# Minibinder design against a GNAT family acetyltransferase from Eggerthellaceae

Target sequence: MVTKRLTREEAAPCARLIFGTALGRGYYPTEEFLRRELERGISEDDCFLATDDGEAVGVVWFQRRGAFRSFPYLHLIVVREDCQGRGFGRALMDFFENEILEDDGRRLVCTNAFLLVNKDNDFARSMYEKRGYREVTELDGLFRRKATEVLMVKRVVRQ

Starting binder sequence: MDFEEIAREIERIEDDDEEFDRLLDNAFAYAGQTNRRLNRRVEEYAAAGGSPYRTRQLRQLIRAEYIAQYQILEQIREERRRRRRRRR

Here is the predicted structure of the unmutated complex.
Amino acid sequence: MVTKRLTREEAAPCARLIFGTALGRGYYPTEEFLRRELERGISEDDCFLATDDGEAVGVVWFQRRGAFRSFPYLHLIVVREDCQGRGFGRALMDFFENEILEDDGRRLVCTNAFLLVNKDNDFARSMYEKRGYREVTELDGLFRRKATEVLMVKRVVRQ
Amino acid sequence: MDFEEIAREIERIEDDDEEFDRLLDNAFAYAGQTNRRLNRRVEEYAAAGGSPYRTRQLRQLIRAEYIAQYQILEQIREERRRRRRRRR
Repeated sequence: MVTKRLTREEAAPCARLIFGTALGRGYYPTEEFLRRELERGISEDDCFLATDDGEAVGVVWFQRRGAFRSFPYLHLIVVREDCQGRGFGRALMDFFENEILEDDGRRLVCTNAFLLVNKDNDFARSMYEKRGYREVTELDGLFRRKATEVLMVKRVVRQ
Repeated sequence: MDFEEIAREIERIEDDDEEFDRLLDNAFAYAGQTNRRLNRRVEEYAAAGGSPYRTRQLRQLIRAEYIAQYQILEQIREERRRRRRRRR
């Protein structure tokens, strides 16, 4: 699996990849809305495409100061629907956690990474917990009126 | 200096236990002061006719920030205790 920074040219196919997943459809009303948001993210945030044997398999999108204006925030991590269950999700999380230990050319010893996960997404919550993410609190109605998100944090340390 | 920078400065202290403890105590106080300041601003917004829905969201986010800051500082404290035990 190889990762590269997303380009504006890649926004449309990557939006299609993301919207092809349950996660993408759950948080974005249309593929077009997602494409516009992704173009903004390519310009303002850190968005990476993962490929395996030349095929797009996933996207990771994060904001280096997205949590409380101080900490890395994992905005979106997605594996293409037909590529799930093959270890790409773990590989993308490894990439994210290593990437945030580099900030403006400086190598950081550690940082605190944040993410939100839907309370009902037992699979994702279990995966994050096994990786060392711990619950901070719940947030009701943050993205959708009747949904609860769980805020999680991990102290990521350079090996 | 933001909170991430404060936390990182505390973790860089290798051998000065008094400086570590002092800076850690200051960071806890800073988190409390920030929490009180933000709550005052939200109550002013509410009293000025601010949206009840937005007020509720802001209160949740302010509480989340404080809990997160507290957990980060407690993790720093516990990691230092572990390091001190290993030196013996």

All structures and effects on binding described here were computed, and none was measured in an experiment.

## 1. Glutamate 4 to proline

With glutamate 4 mutated to proline, the binder was predicted to bind better, and this variant became the parent. Glu4, early in helix 1, had packed against the target's loop residues Ser70 and Phe71 and hydrogen-bonded to its Thr111. Proline kept the packing without the hydrogen bond, while binder Asp2 lost touch with target Ser70, and binder Ile72 with target Phe114. Since contacts were only lost, the gain may have come from proline stiffening the start of the helix and placing a nonpolar ring against the loop.

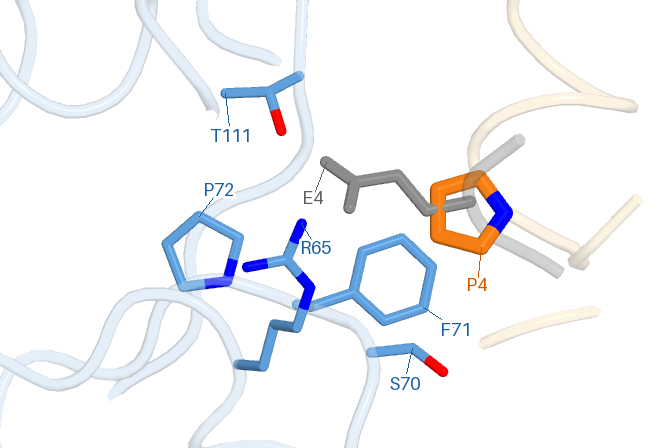
Glutamate 4 to proline near target Ser70, Phe71 and Thr111, with the old side chain gray, the new one orange and target residues blue. In every panel, a dashed line is a polar contact in that particular model; the text counts only contacts that most of the models share.

## 2. Isoleucine 76 to tyrosine

Changing isoleucine 76 to tyrosine sharply reduced predicted binding. Ile76, in helix 3, had no steady target contact, whereas tyrosine hydrogen-bonded to the target's Asn112 and packed on its Arg155. Elsewhere, binder Leu61 and Arg63 picked up target Leu142 and Thr137, but binder Pro4 left target Phe71, and binder Gln71 traded its hydrogen bond to the target's Glu135 backbone for one to Arg134. The bulky ring may have shifted the binder, costing more than the new contacts returned.

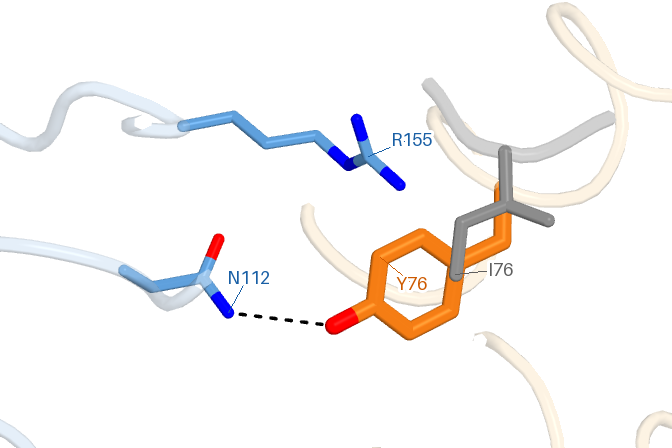
Isoleucine 76 to tyrosine, with target Asn112 and Arg155.

## 3. Tyrosine 53 to arginine

In the tyrosine 53 to arginine variant, the binder's modelled hold on the target was much weaker. Tyr53, in helix 3, had hydrogen-bonded to the backbone of Gly141 in a target loop. Arginine gave up that bond and brought a positive charge close to the target's Arg145, so repulsion probably compounded the loss.

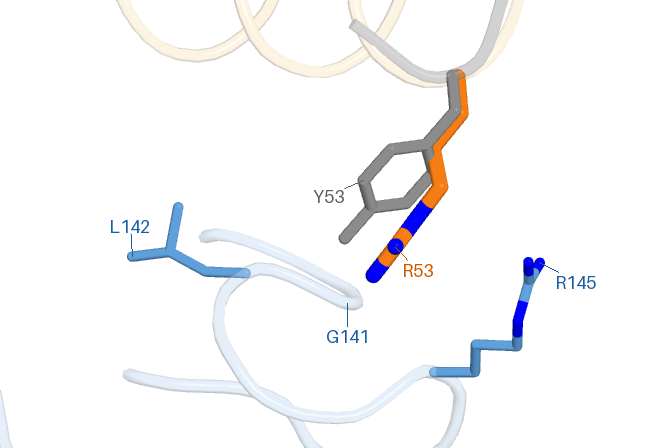
Tyrosine 53 to arginine, with target Gly141, Leu142 and Arg145.

## 4. Isoleucine 72 to methionine

For isoleucine 72 to methionine, expected binding fell far below the parent's. Ile72 had packed from helix 3 against the target's Phe71 and Asn112. The variant could not be placed on the target with confidence, so its contacts were unknown. Both side chains are hydrophobic, suggesting that this spot needed isoleucine's compact, branched shape.

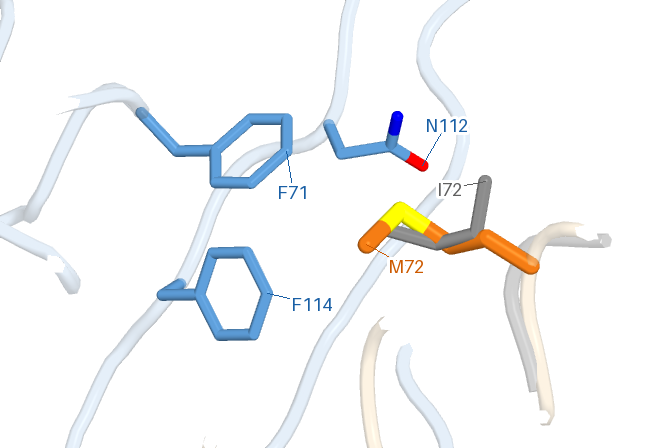
Isoleucine 72 to methionine, with target Phe71, Asn112 and Phe114.

## 5. Glutamate 11 to aspartate

Glutamate 11 to aspartate was a step down from the parent in predicted binding. Either residue formed a salt bridge from helix 1 to Arg155 on a target strand, so the contacts alone did not explain the drop. Aspartate is shorter and less favorable in a helix, and may have made the bridge at greater cost.

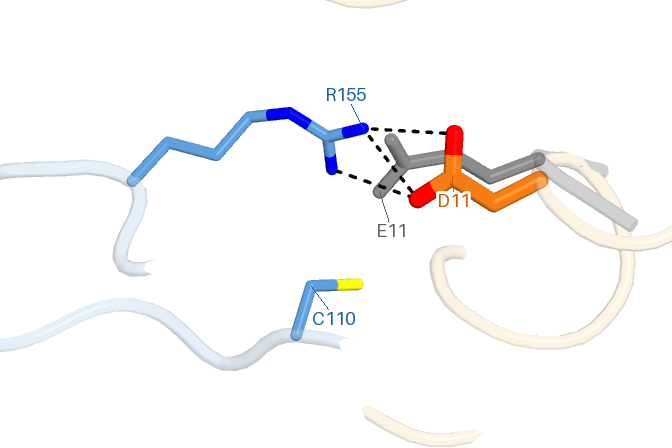
Glutamate 11 to aspartate, with target Cys110 and Arg155.

## 6. Glycine 32 to arginine

With glycine 32 mutated to arginine, the binder was predicted to bind about as well as the parent. Neither residue made steady contact with the target from this helix 2 position, which probably explained why so large a change was tolerated. The mutation was not kept.

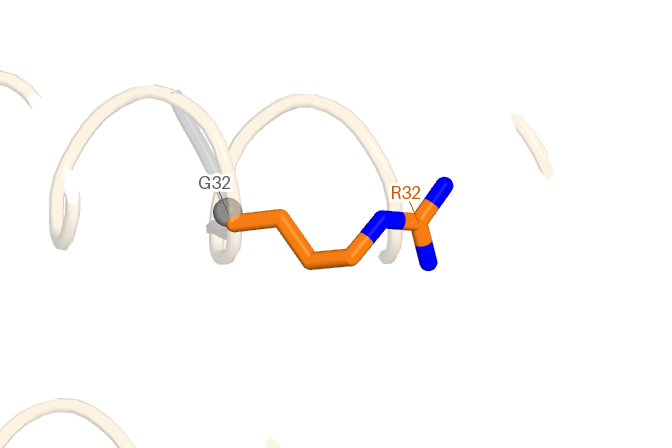
Glycine 32 to arginine, with no target residue near enough to draw.

## 7. Glutamine 71 to glutamate

Mutating glutamine 71 to glutamate greatly reduced computed binding. The binder's Gln71, in helix 3, had hydrogen-bonded to the backbone of Glu135 and packed on Val136, both on a target strand. Glutamate replaced these contacts with a salt bridge to target Arg134. Glutamine's amide can donate a hydrogen bond to a backbone carbonyl, which a charged carboxylate cannot, and the salt bridge was apparently a poor substitute.

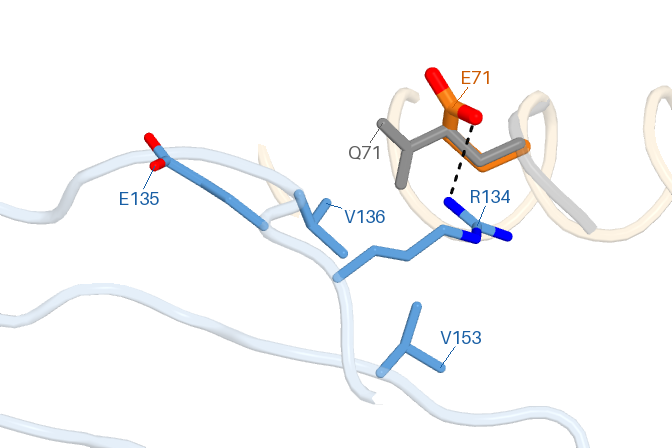
Glutamine 71 to glutamate, with target Arg134, Glu135, Val136 and Val153.

## 8. Proline 4 to tyrosine

In the proline 4 to tyrosine variant, the predicted grip on the target was far weaker. Tyrosine retained proline's packing on the target's Ser70 and Phe71, added packing on its Arg65 and hydrogen-bonded to its Asp103. Those additions offered no explanation for the loss. Given that proline also beat glutamate, a small, rigid residue seemed to matter more here than reach.

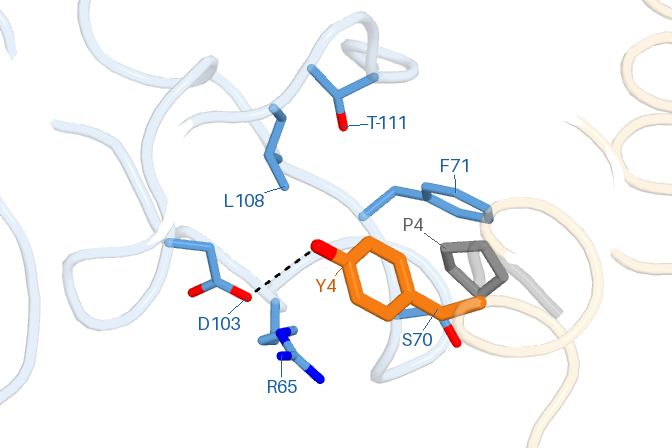
Proline 4 to tyrosine, with target Arg65, Ser70, Phe71, Asp103, Leu108 and Thr111.

## 9. Arginine 8 to proline

For arginine 8 to proline, expected binding was much poorer than the parent's. Arg8 had packed on the target's Leu108 and Cys110, despite lying near the like charge of its Arg106. No reliable binding arrangement emerged for the variant. Unlike position 4, position 8 lay well inside helix 1, where proline probably broke the backbone hydrogen bonding as well as removing the long side chain.

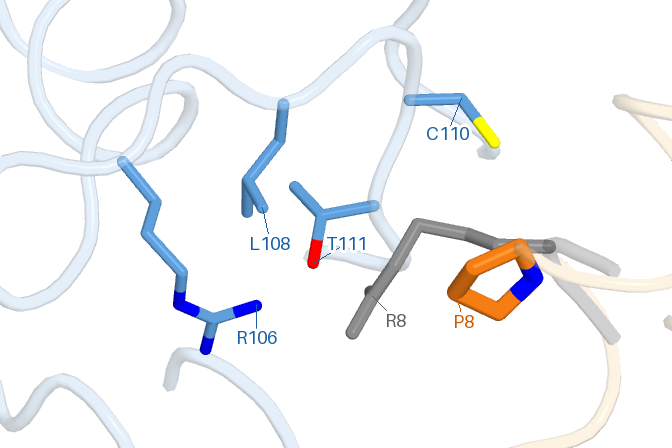
Arginine 8 to proline, with target Arg106, Leu108, Cys110 and Thr111.

## 10. Tyrosine 53 to isoleucine

Tyrosine 53 to isoleucine was a setback for predicted binding. Isoleucine could not reproduce the hydrogen bond to the target's Gly141 backbone and found no lasting contact of its own. The penalty was smaller than with arginine, consistent with both mutations losing the bond but only arginine adding repulsion.

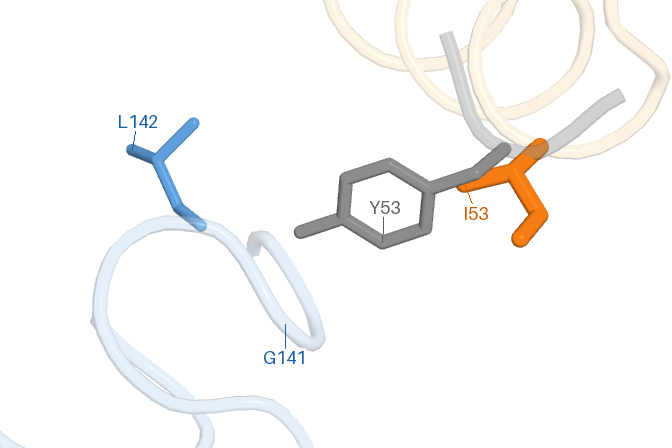
Tyrosine 53 to isoleucine, with target Gly141 and Leu142.

## 11. Alanine 68 to aspartate

With alanine 68 mutated to aspartate, the binder was predicted to bind far worse. Ala68, in helix 3, had rested against Phe114 on a target strand. The variant's position on the target was uncertain, but the parent's arrangement would have pushed a carboxylate among aromatic and aliphatic side chains, where burying a charge is costly.

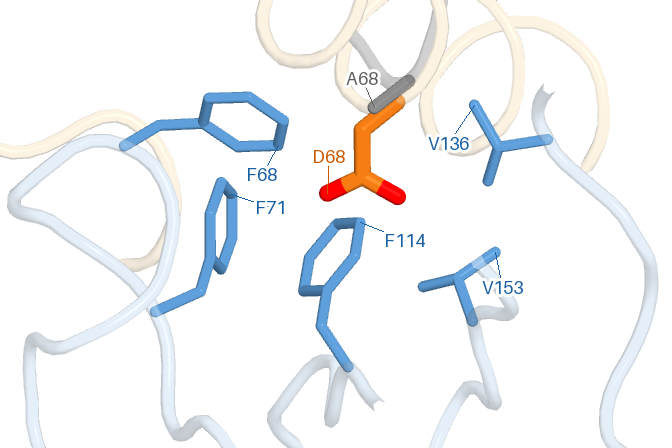
Alanine 68 to aspartate, laid onto the parent's pose, with target Phe68, Phe71, Phe114, Val136 and Val153.

## 12. Arginine 56 to serine

Changing arginine 56 to serine did essentially nothing to predicted binding, and the parent was retained. Neither side chain consistently engaged the target from this part of helix 3. A hydrogen bond appeared between binder Arg63 and target Thr137, without evident benefit.

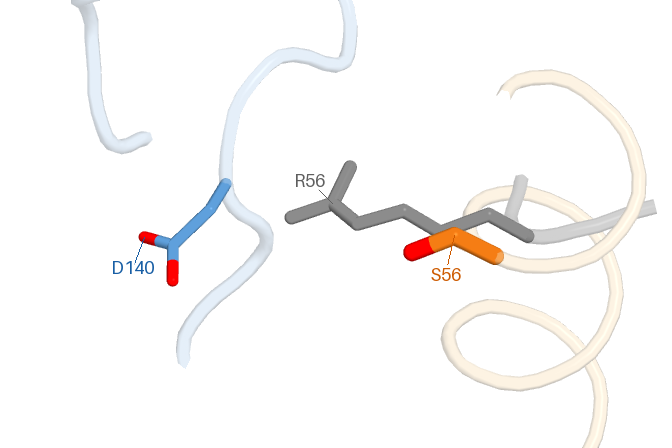
Arginine 56 to serine, with target Asp140.

## 13. Leucine 38 to alanine

In the leucine 38 to alanine variant, the modelled hold on the target was about the same, and the mutation was not carried forward. Leu38, in helix 2, had only grazed the target's Arg69, so alanine presumably had little to lose. New hydrogen bonds from binder Gln57 to the target's Gly141 backbone and from binder Arg63 to target Thr137 brought no net gain.

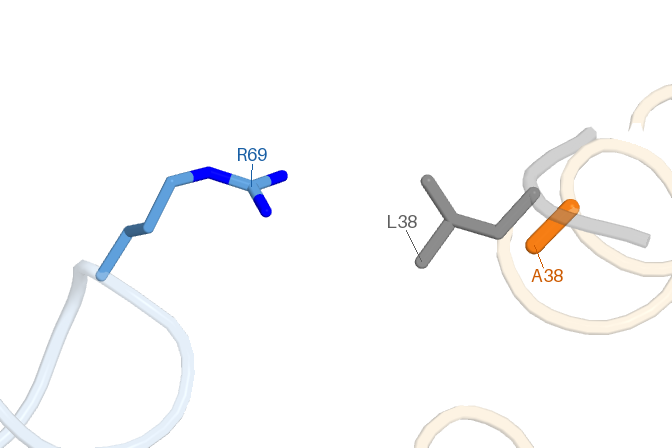
Leucine 38 to alanine, with target Arg69.

## 14. Isoleucine 6 to methionine

For isoleucine 6 to methionine, expected binding was stronger, and this variant, still carrying Pro4, became the parent. Neither residue made steady contact with the target, so the contacts did not account for the improvement. Methionine may have stabilized helix 1 or adjusted its packing within the binder.

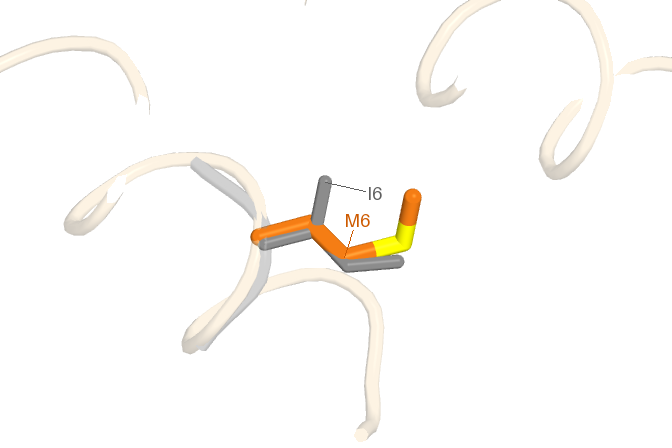
Isoleucine 6 to methionine, with no target residue near enough to draw.

## 15. Isoleucine 76 to tyrosine

Isoleucine 76 to tyrosine, now alongside Met6, fell far short of the parent in predicted binding. Where isoleucine had made no steady contact, tyrosine only brushed the target's Asn112 and Arg155. Binder Glu11 gained packing on target Cys110, and binder Glu79 a salt bridge to target Arg155. As in variant 2, however, binder Gln71 lost its bond to the target's Glu135 backbone, suggesting that the ring disturbed this attachment in both parents.

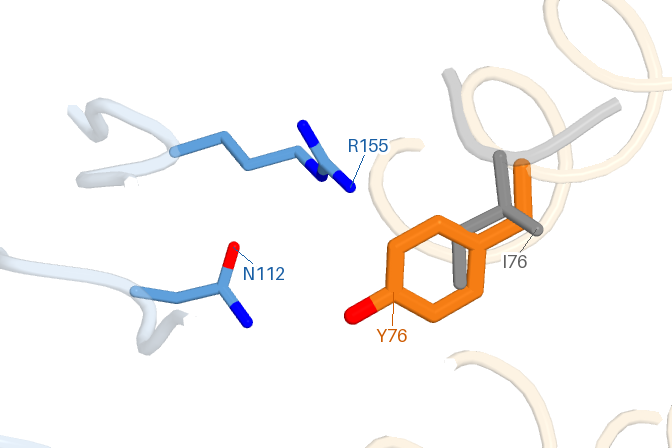
Isoleucine 76 to tyrosine in the Met6 parent, with target Asn112 and Arg155.

## The best design

Variant 14 was the best overall, combining glutamate 4 to proline with isoleucine 6 to methionine. It was predicted to bind far better than the starting design, with a confidently modelled interface.

Final binder sequence: MDFPEMAREIERIEDDDEEFDRLLDNAFAYAGQTNRRLNRRVEEYAAAGGSPYRTRQLRQLIRAEYIAQYQILEQIREERRRRRRRRR

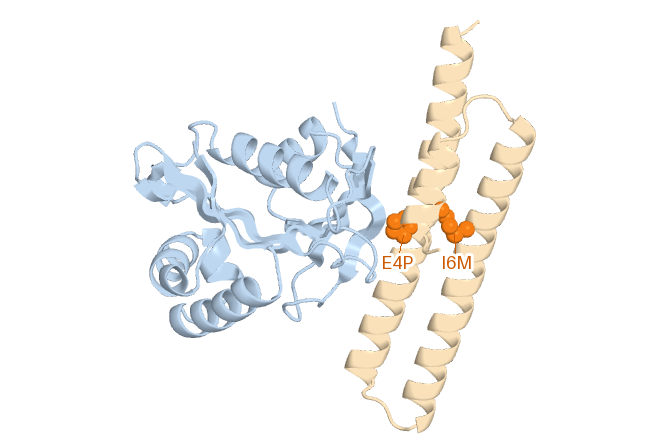
The final complex, with the target pale blue, the binder pale orange and the mutated side chains as orange spheres.

## What this target wants from a binder

The predictions favored an interface carried by helices 1 and 3. On helix 3, they favored small, nonpolar Ala68 against target Phe114 and branched Ile72 against target Phe71 and Asn112. They also favored neutral side chains that hydrogen-bond to the target's backbone: Gln71 to Glu135, and Tyr53 to Gly141. Binder Gln57, Gln60, Ala64, Glu65, Ile67 and Gln75 added contacts but were never mutated.

On helix 1, the predictions favored rigid Pro4 against the target's Ser70–Phe71 loop, a helix-compatible residue such as Arg8 packing on target Leu108, and full-length Glu11 pairing with target Arg155. Met6 helped, apparently indirectly, while binder positions 32, 38 and 56 tolerated the mutations tried.

The predictions argued against acidic residues at binder positions 68 and 71, arginine or isoleucine at 53, methionine at 72, aspartate at 11, proline at 8 and tyrosine at 4 or 76. Preserving the close fit and the backbone hydrogen bonds appeared to matter more than adding contacts.